Minibinder variants against a MoaD/ThiS family protein

The target is a MoaD/ThiS family protein from Pseudomonadota.

Target sequence: MSHIVIRIPTPLRGHTAGADEVPVEARSVGEALARLGELHPGILERVLDGDGQPRQFVNIFLGSGNVRALDGMNTPVRDGDVLAIIPAVAGGGHESGGCKTESPSGTDYRA

Starting binder sequence: GPSPKLLSKAEEKKMAKSANKILRKEYRKWKKNGKKISKKELAKILKRKLRKENKKYEPELADDLADMMADMFHEQYVAQQ

Computed backbone of the complex, before any changes:
Amino acid sequence: MSHIVIRIPTPLRGHTAGADEVPVEARSVGEALARLGELHPGILERVLDGDGQPRQFVNIFLGSGNVRALDGMNTPVRDGDVLAIIPAVAGGGHESGGCKTESPSGTDYRA
Amino acid sequence: GPSPKLLSKAEEKKMAKSANKILRKEYRKWKKNGKKISKKELAKILKRKLRKENKKYEPELADDLADMMADMFHEQYVAQQ
Repeated sequence: MSHIVIRIPTPLRGHTAGADEVPVEARSVGEALARLGELHPGILERVLDGDGQPRQFVNIFLGSGNVRALDGMNTPVRDGDVLAIIPAVAGGGHESGGCKTESPSGTDYRA
Repeated sequence: GPSPKLLSKAEEKKMAKSANKILRKEYRKWKKNGKKISKKELAKILKRKLRKENKKYEPELADDLADMMADMFHEQYVAQQ
């Protein structure tokens, strides 16, 4: 069992009584989310689809790694980890806040 | 079959892609017009357009997705301006 925090995005904080972080004990990402749903009923319907996987417009990060690129819901967690629920809106290929556009110069027709 | 209240993964992906396209268009219009769009107005626009593109689905599913994506977009791109 590891002590972690789940970071809640602003649009979901109505389900966590305004909390921006929810501490849980878990061994994996899936277990952490199950604990979150026990503490705050209704939030998992916003985050997970009917198969228990993240919704297509929701990303879940363990630290800097998207769990889809790891072991998904079976990804292990360690003490002090942060599990961030992050919406994947505007489809720019960036899933983390603060990302910049692709570097090689805005190649436009004028260039 | 009868999936009255849930979208499949493929359906949700398609609807989310449509929503992102709409959000990008509204962002460009907002920047050009100089008038700051509210969360409420953005959600209203997104609901209307998603319902038109997805007439086969329950309006509640489109509205729920629209509310969430409009709020997330506003927080990420509009509130930062």

All structures and binding effects described here come from computation, and none has been measured.

1. Changing the binder's glutamate 12 to glutamine is computed to be unfavorable relative to the starting design. Glu12, in helix 1, forms a salt bridge with target Arg55, hydrogen bonds to the backbone of target Gln56 and rests against target Phe57. The variant has no reliably modelled placement. Glutamine keeps the size of glutamate but lacks its charge, so the lost pairing with the arginine is a likely cause.

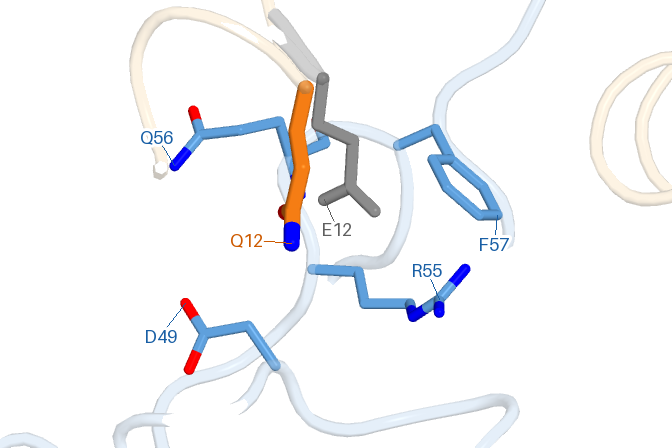
Binder glutamate 12 to glutamine on the earlier pose, with the old side chain gray, the new one orange, and target Asp49, Arg55, Gln56 and Phe57 blue. Only one of the repeated predictions is pictured each time, with dashes for its possible hydrogen bonds; some don't hold up in repeat predictions, and the text doesn't count them.

2. The variant combining lysine 9 to tryptophan with glutamate 75 to asparagine is a poorer predicted binder than the start. Binder Lys9, in helix 1, makes a salt bridge with target Asp51, while binder Glu75, in helix 3, only grazes target Thr10. Tryptophan cannot supply that salt bridge, but the new complex is uncertain and the effects of the two edits cannot be separated.

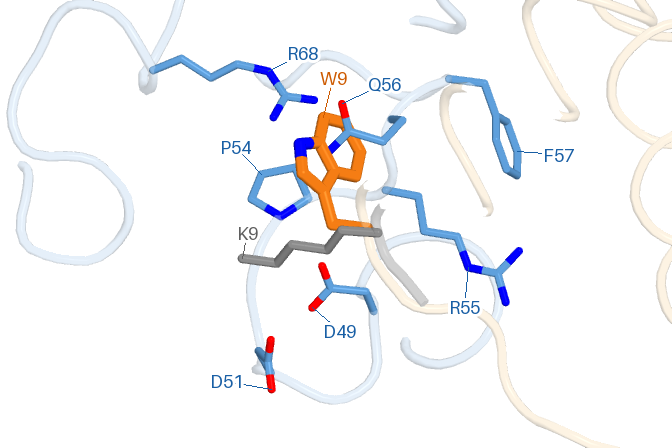
Binder lysine 9 to tryptophan on the earlier pose, with target residues including Asp49, Asp51 and Arg55.

3. For phenylalanine 73 to tyrosine with glutamine 76 to valine, the predicted effect is negative, and the start remains the current lead. In helix 3, binder Phe73 lies against target Val89 and Ala90, and binder Gln76 brushes target Pro87 and Val89. The added hydroxyl may suit this nonpolar patch poorly, or valine may weaken the helix. Without a dependable model of the variant, neither explanation is settled.

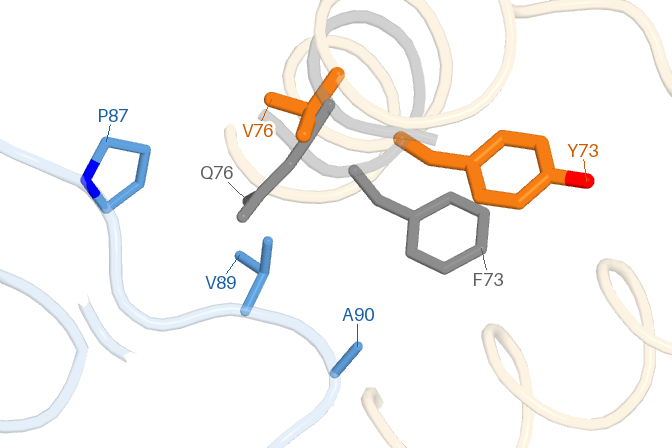
Binder phenylalanine 73 to tyrosine and glutamine 76 to valine on the earlier pose, with target Pro87, Val89 and Ala90.

4. With asparagine 20 to leucine and methionine 72 to alanine, the design is predicted to bind better and becomes the current lead. In helix 1, binder Leu20 gives up the asparagine's hydrogen bond to the backbone of target Ala90 but offers target Val89 a nonpolar partner. In helix 3, binder Met72 spans target Pro11, Pro87 and Val89, whereas the alanine sits against target Pro87 and Ala88. The binder also shifts, bringing its Leu61 and Asp64 against target Arg46 and giving that aspartate a hydrogen bond to target His15. Some contacts are lost, including the hydrogen bond from binder Glu12 to target Gln56. The smaller side chain may let helix 3 settle more closely, though the gain belongs to the pair of edits.

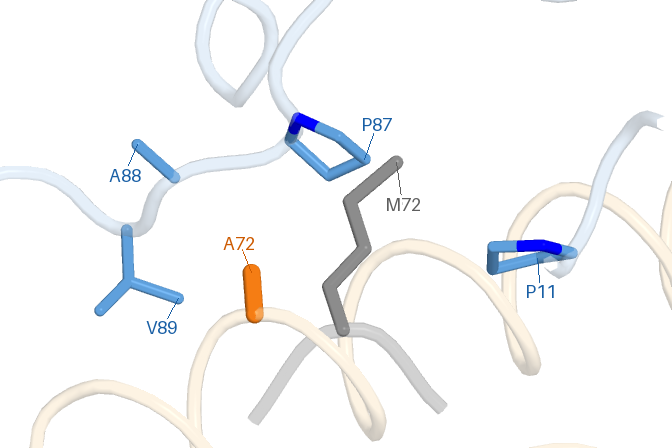
Binder methionine 72 to alanine, with target Pro11, Pro87, Ala88 and Val89.

5. Glutamate 12 to aspartate is predicted to be beneficial and is carried forward. Binder Asp12 keeps the salt bridge with target Arg55 and restores the hydrogen bond to the backbone of target Gln56. It also touches target Asp49 despite their like charges. Nearby, binder Leu7 gains a backbone hydrogen bond with target Gly50 and binder Ala16 meets target Gln56, although binder Lys9 loses its salt bridge. The shorter acid plausibly draws helix 1 toward this target loop while preserving the charge pair.

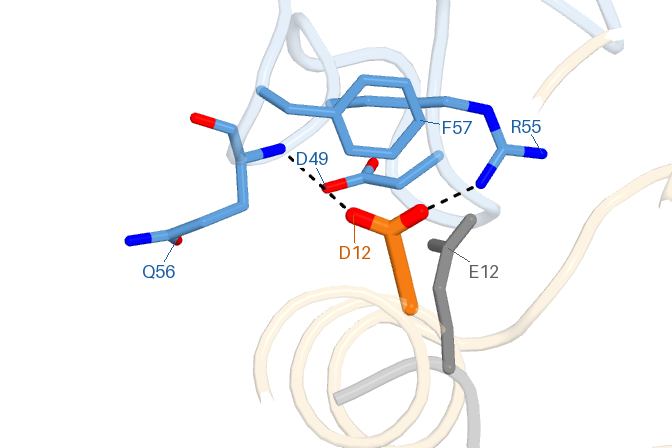
Binder glutamate 12 to aspartate, with target Asp49, Arg55, Gln56 and Phe57.

6. Glutamine 76 to glutamate gives a better predicted binder, which takes over as the current lead. Binder Gln76 hydrogen bonds to the backbone of target Val89. The glutamate bonds to the backbones of both target Val89 and Ala90 and also leans on the valine. A carboxylate can accept hydrogen bonds from neighbouring backbone NH groups, which may explain the gain. Elsewhere, binder Lys9, Lys13 and Tyr57 pick up contacts with target Asp51, Gln56 and Arg55, respectively.

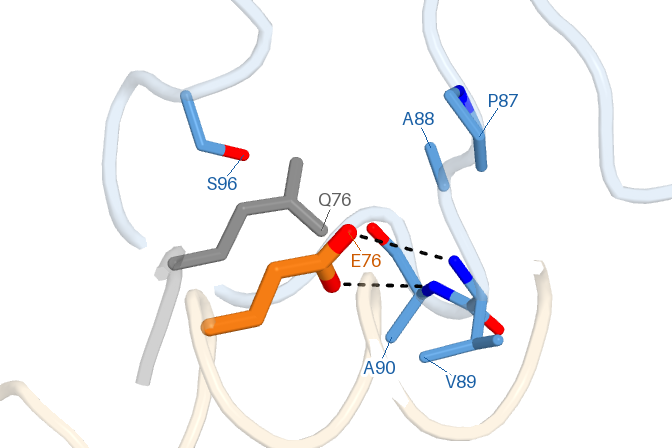
Binder glutamine 76 to glutamate, with target residues including Pro87, Val89 and Ala90.

7. Leucine 61 to aspartate is computed to be strongly unfavorable. Binder Leu61, in helix 3, lies against target Glu45 and Arg46. Aspartate trades that packing for a salt bridge with the arginine, and binder Lys9 and Tyr57 lose their hydrogen bonds to the target. The charge pair apparently cannot repay the lost nonpolar contact, perhaps because it also puts an acid near target Glu45.

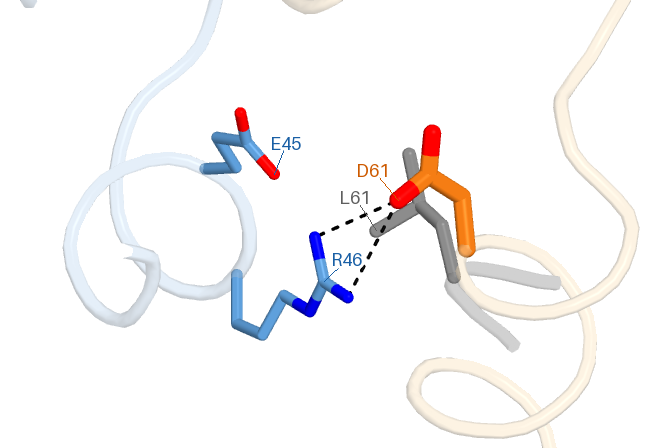
Binder leucine 61 to aspartate on the new pose, with target Glu45 and Arg46.

8. The predicted effect of glutamate 75 to methionine is strongly negative. Neither side chain at this helix 3 position holds a lasting contact with the target, and the only contact lost is between binder Lys13 and target Gln56. The contacts do not explain so large an effect.

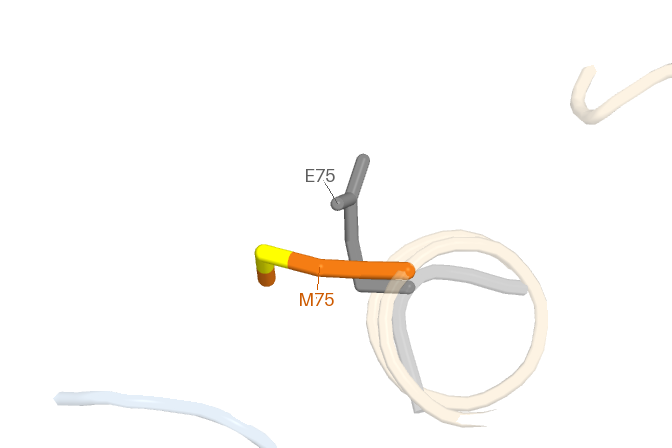
Binder glutamate 75 to methionine on the new pose, with no target residue near enough to show.

9. Changing aspartate 64 to tryptophan yields a much poorer predicted binder. In the current lead, binder Asp64 reaches from helix 3 to hydrogen bond with target His15 and form a salt bridge with target Arg46. No trustworthy arrangement emerges for the variant. A bulky, uncharged ring probably fits badly at this polar site.

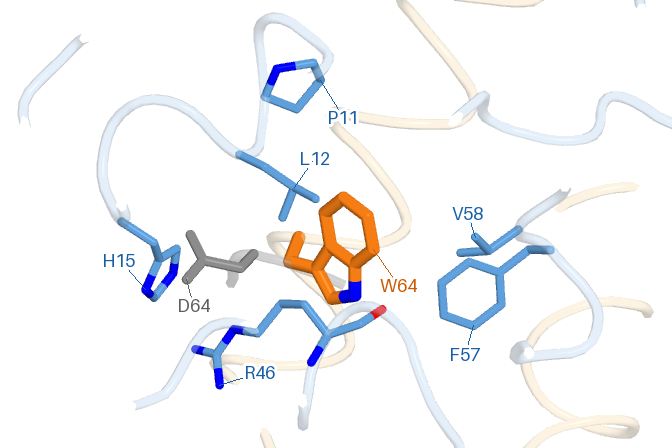
Binder aspartate 64 to tryptophan, with target residues including Pro11, His15, Arg46 and Phe57.

10. Aspartate 64 to glutamine is predicted to be highly deleterious. The binder's placement is again uncertain. Glutamine is polar and much smaller than tryptophan, yet it too cannot form a salt bridge with target Arg46. Together, the two variants suggest that the site beside target His15 and Arg46 needs a compact, negatively charged side chain.

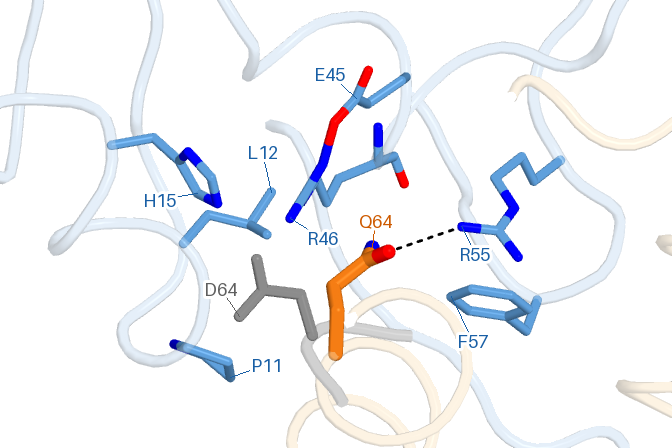
Binder aspartate 64 to glutamine, with target residues including His15, Glu45 and Arg46.

11. With aspartate 12 to leucine, the design is predicted to bind far worse than the current lead. Leucine can make neither the salt bridge with target Arg55 nor the side-chain hydrogen bond to target Gln56, and the modelled complex is unreliable. As with glutamine in variant 1, the missing charge is the likely problem.

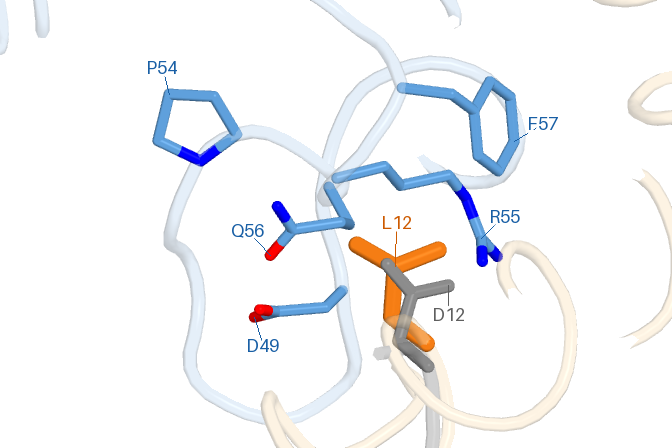
Binder aspartate 12 to leucine on the earlier pose, with target residues including Asp49, Arg55 and Gln56.

12. Proline 4 to leucine is computed to be favorable and joins the current lead. Binder Pro4, in the loop before helix 1, has no persistent target contact, whereas Leu4 hydrogen bonds through its backbone to target Arg55. Binder Lys5 now meets target Glu45, while binder Leu6 loses its packing against target Asp49 and Gly50, and binder Tyr57 loses its bond to target Arg55. Since the new bond uses the backbone, the benefit may come from releasing proline's constraint on the loop.

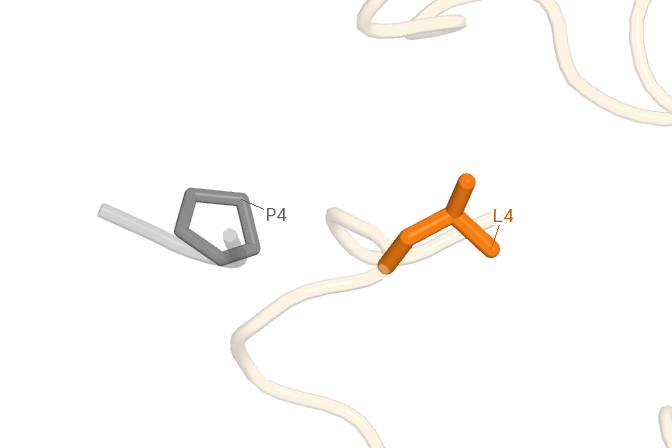
Binder proline 4 to leucine on the new pose, with no target residue near enough to show.

13. The variant carrying methionine 15 to glutamine is predicted to bind worse. Binder Met15, in helix 1, rests on target Phe57, and glutamine keeps no regular contact there. The contacts of binder Leu4 and Lys5 also disappear, although binder Leu6 and Phe73 gain others. A polar amide is probably a poorer partner for the aromatic ring than the flexible, nonpolar methionine.

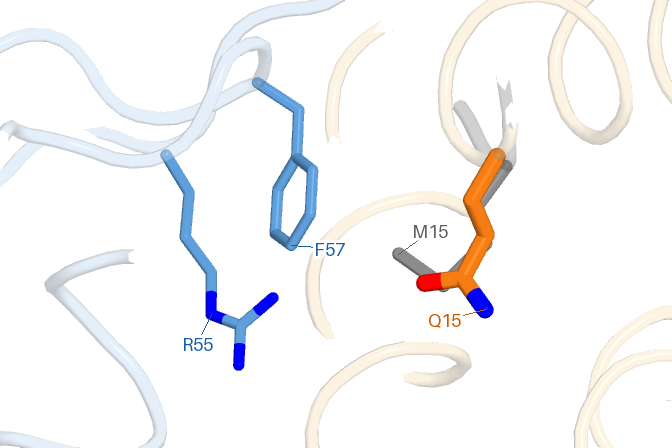
Binder methionine 15 to glutamine, with target Arg55 and Phe57.

14. Together, lysine 13 to arginine and glutamate 76 to aspartate have a strongly negative predicted effect. Binder Arg13, in helix 1, touches target Gln56 as the lysine does, but binder Asp76 hardly reaches target Val89. Binder Leu4 also loses its hydrogen bond, and binder Asp12 parts from target Asp49. Both edits conserve charge, so shorter reach at position 76 is a plausible cause, though neither edit is tested alone.

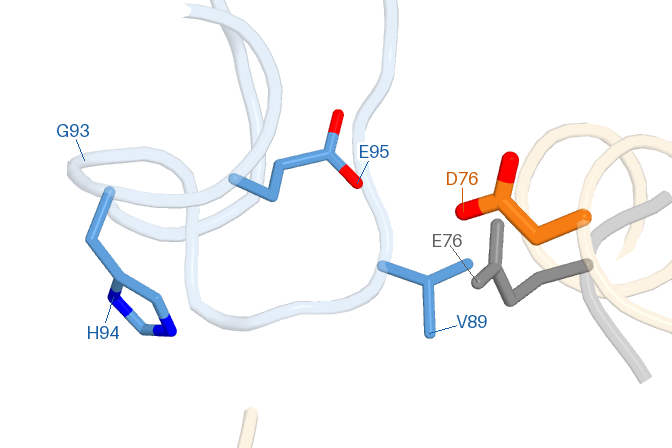
Binder glutamate 76 to aspartate, with target Val89, Gly93, His94 and Glu95.

15. Aspartate 71 to methionine is predicted to be roughly neutral and is not kept. Binder Asp71, in helix 3, only skims target Pro11, while methionine lies against both target Pro11 and Pro87. The added nonpolar contact looks suitable but brings no clear computed gain.

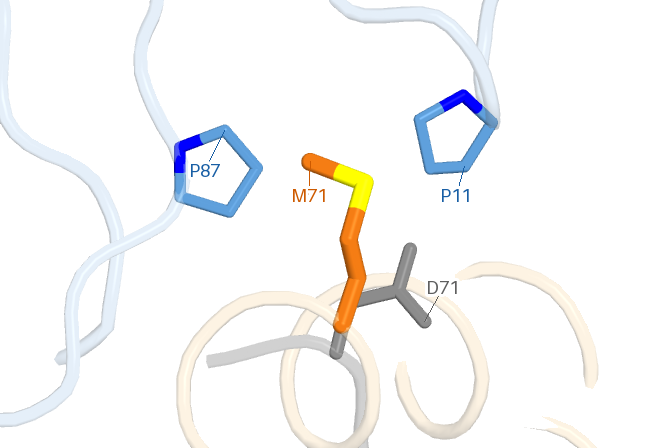
Binder aspartate 71 to methionine, with target Pro11 and Pro87.

16. Pairing aspartate 12 to leucine with alanine 72 to tyrosine is computed to be highly unfavorable. The variant cannot be placed on the target with any certainty. Tyrosine may crowd target Pro87 and Ala88, where the alanine fits, but the leucine edit alone carries a large predicted cost in variant 11, so the tyrosine's own effect is unknown.

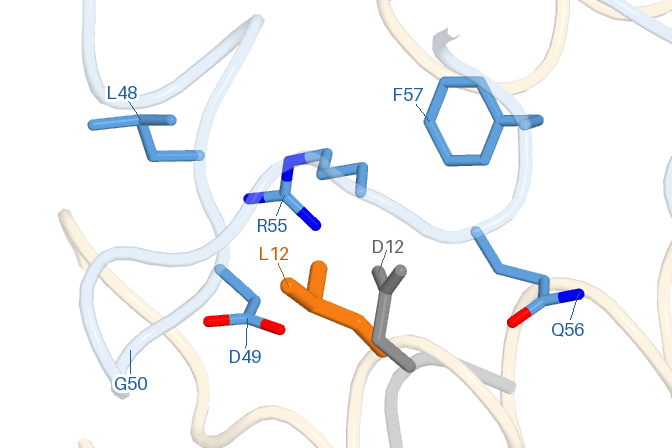
Binder aspartate 12 to leucine on the earlier pose, with target residues including Asp49, Gly50, Arg55 and Phe57.

17. Leucine 6 to proline makes a far poorer predicted binder. Either residue at this binder loop position has only glancing contact with target Gly50. However, binder Leu4, Lys5 and Lys13 lose their contacts with target Arg55, Glu45 and Gln56, respectively, and new contacts at target Val89 do not appear to compensate. Proline may restrict the backbone shape that the loop needs.

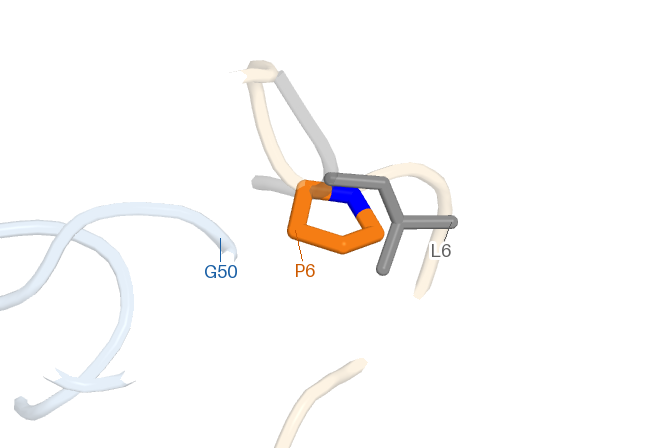
Binder leucine 6 to proline, with target Gly50.

The best design overall is variant 12, which is predicted to bind far better than the start. It carries proline 4 to leucine, glutamate 12 to aspartate, asparagine 20 to leucine, methionine 72 to alanine and glutamine 76 to glutamate, and its interface is modelled with confidence.

Final binder sequence: GPSLKLLSKAEDKKMAKSALKILRKEYRKWKKNGKKISKKELAKILKRKLRKENKKYEPELADDLADMMADAFHEEYVAQQ

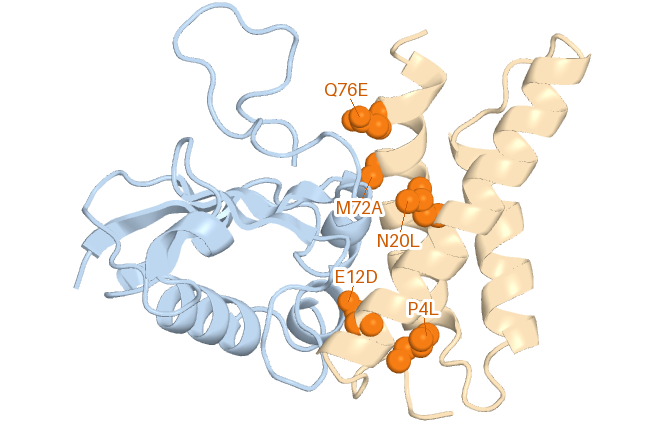
The whole final complex, with the target pale blue, the binder pale orange and side chains that differ from the start as orange spheres.

Against this target, the predictions favor two short acidic anchors: binder Asp12 for target Arg55 and the backbone of target Gln56, and binder Asp64 for target Arg46 and His15. Nonpolar packing surrounds them. Binder Met15, Leu65, Met68 and Met69 cover target Phe57, though only position 15 is tested, and binder Leu61 lies along target Glu45 and Arg46.

Along target Pro87 to Ala90, the predictions favor glutamate at binder position 76 and, as a pair, leucine at 20 and alanine at 72. The binder's opening loop contributes backbone hydrogen bonds and fares better with leucine than proline at positions 4 and 6. The predictions argue against removing the charge at binder position 12 or 64, putting glutamine at 15, or trading the packing at 61 for a salt bridge. They also favor keeping binder Glu75, although it has no steady partner on the target.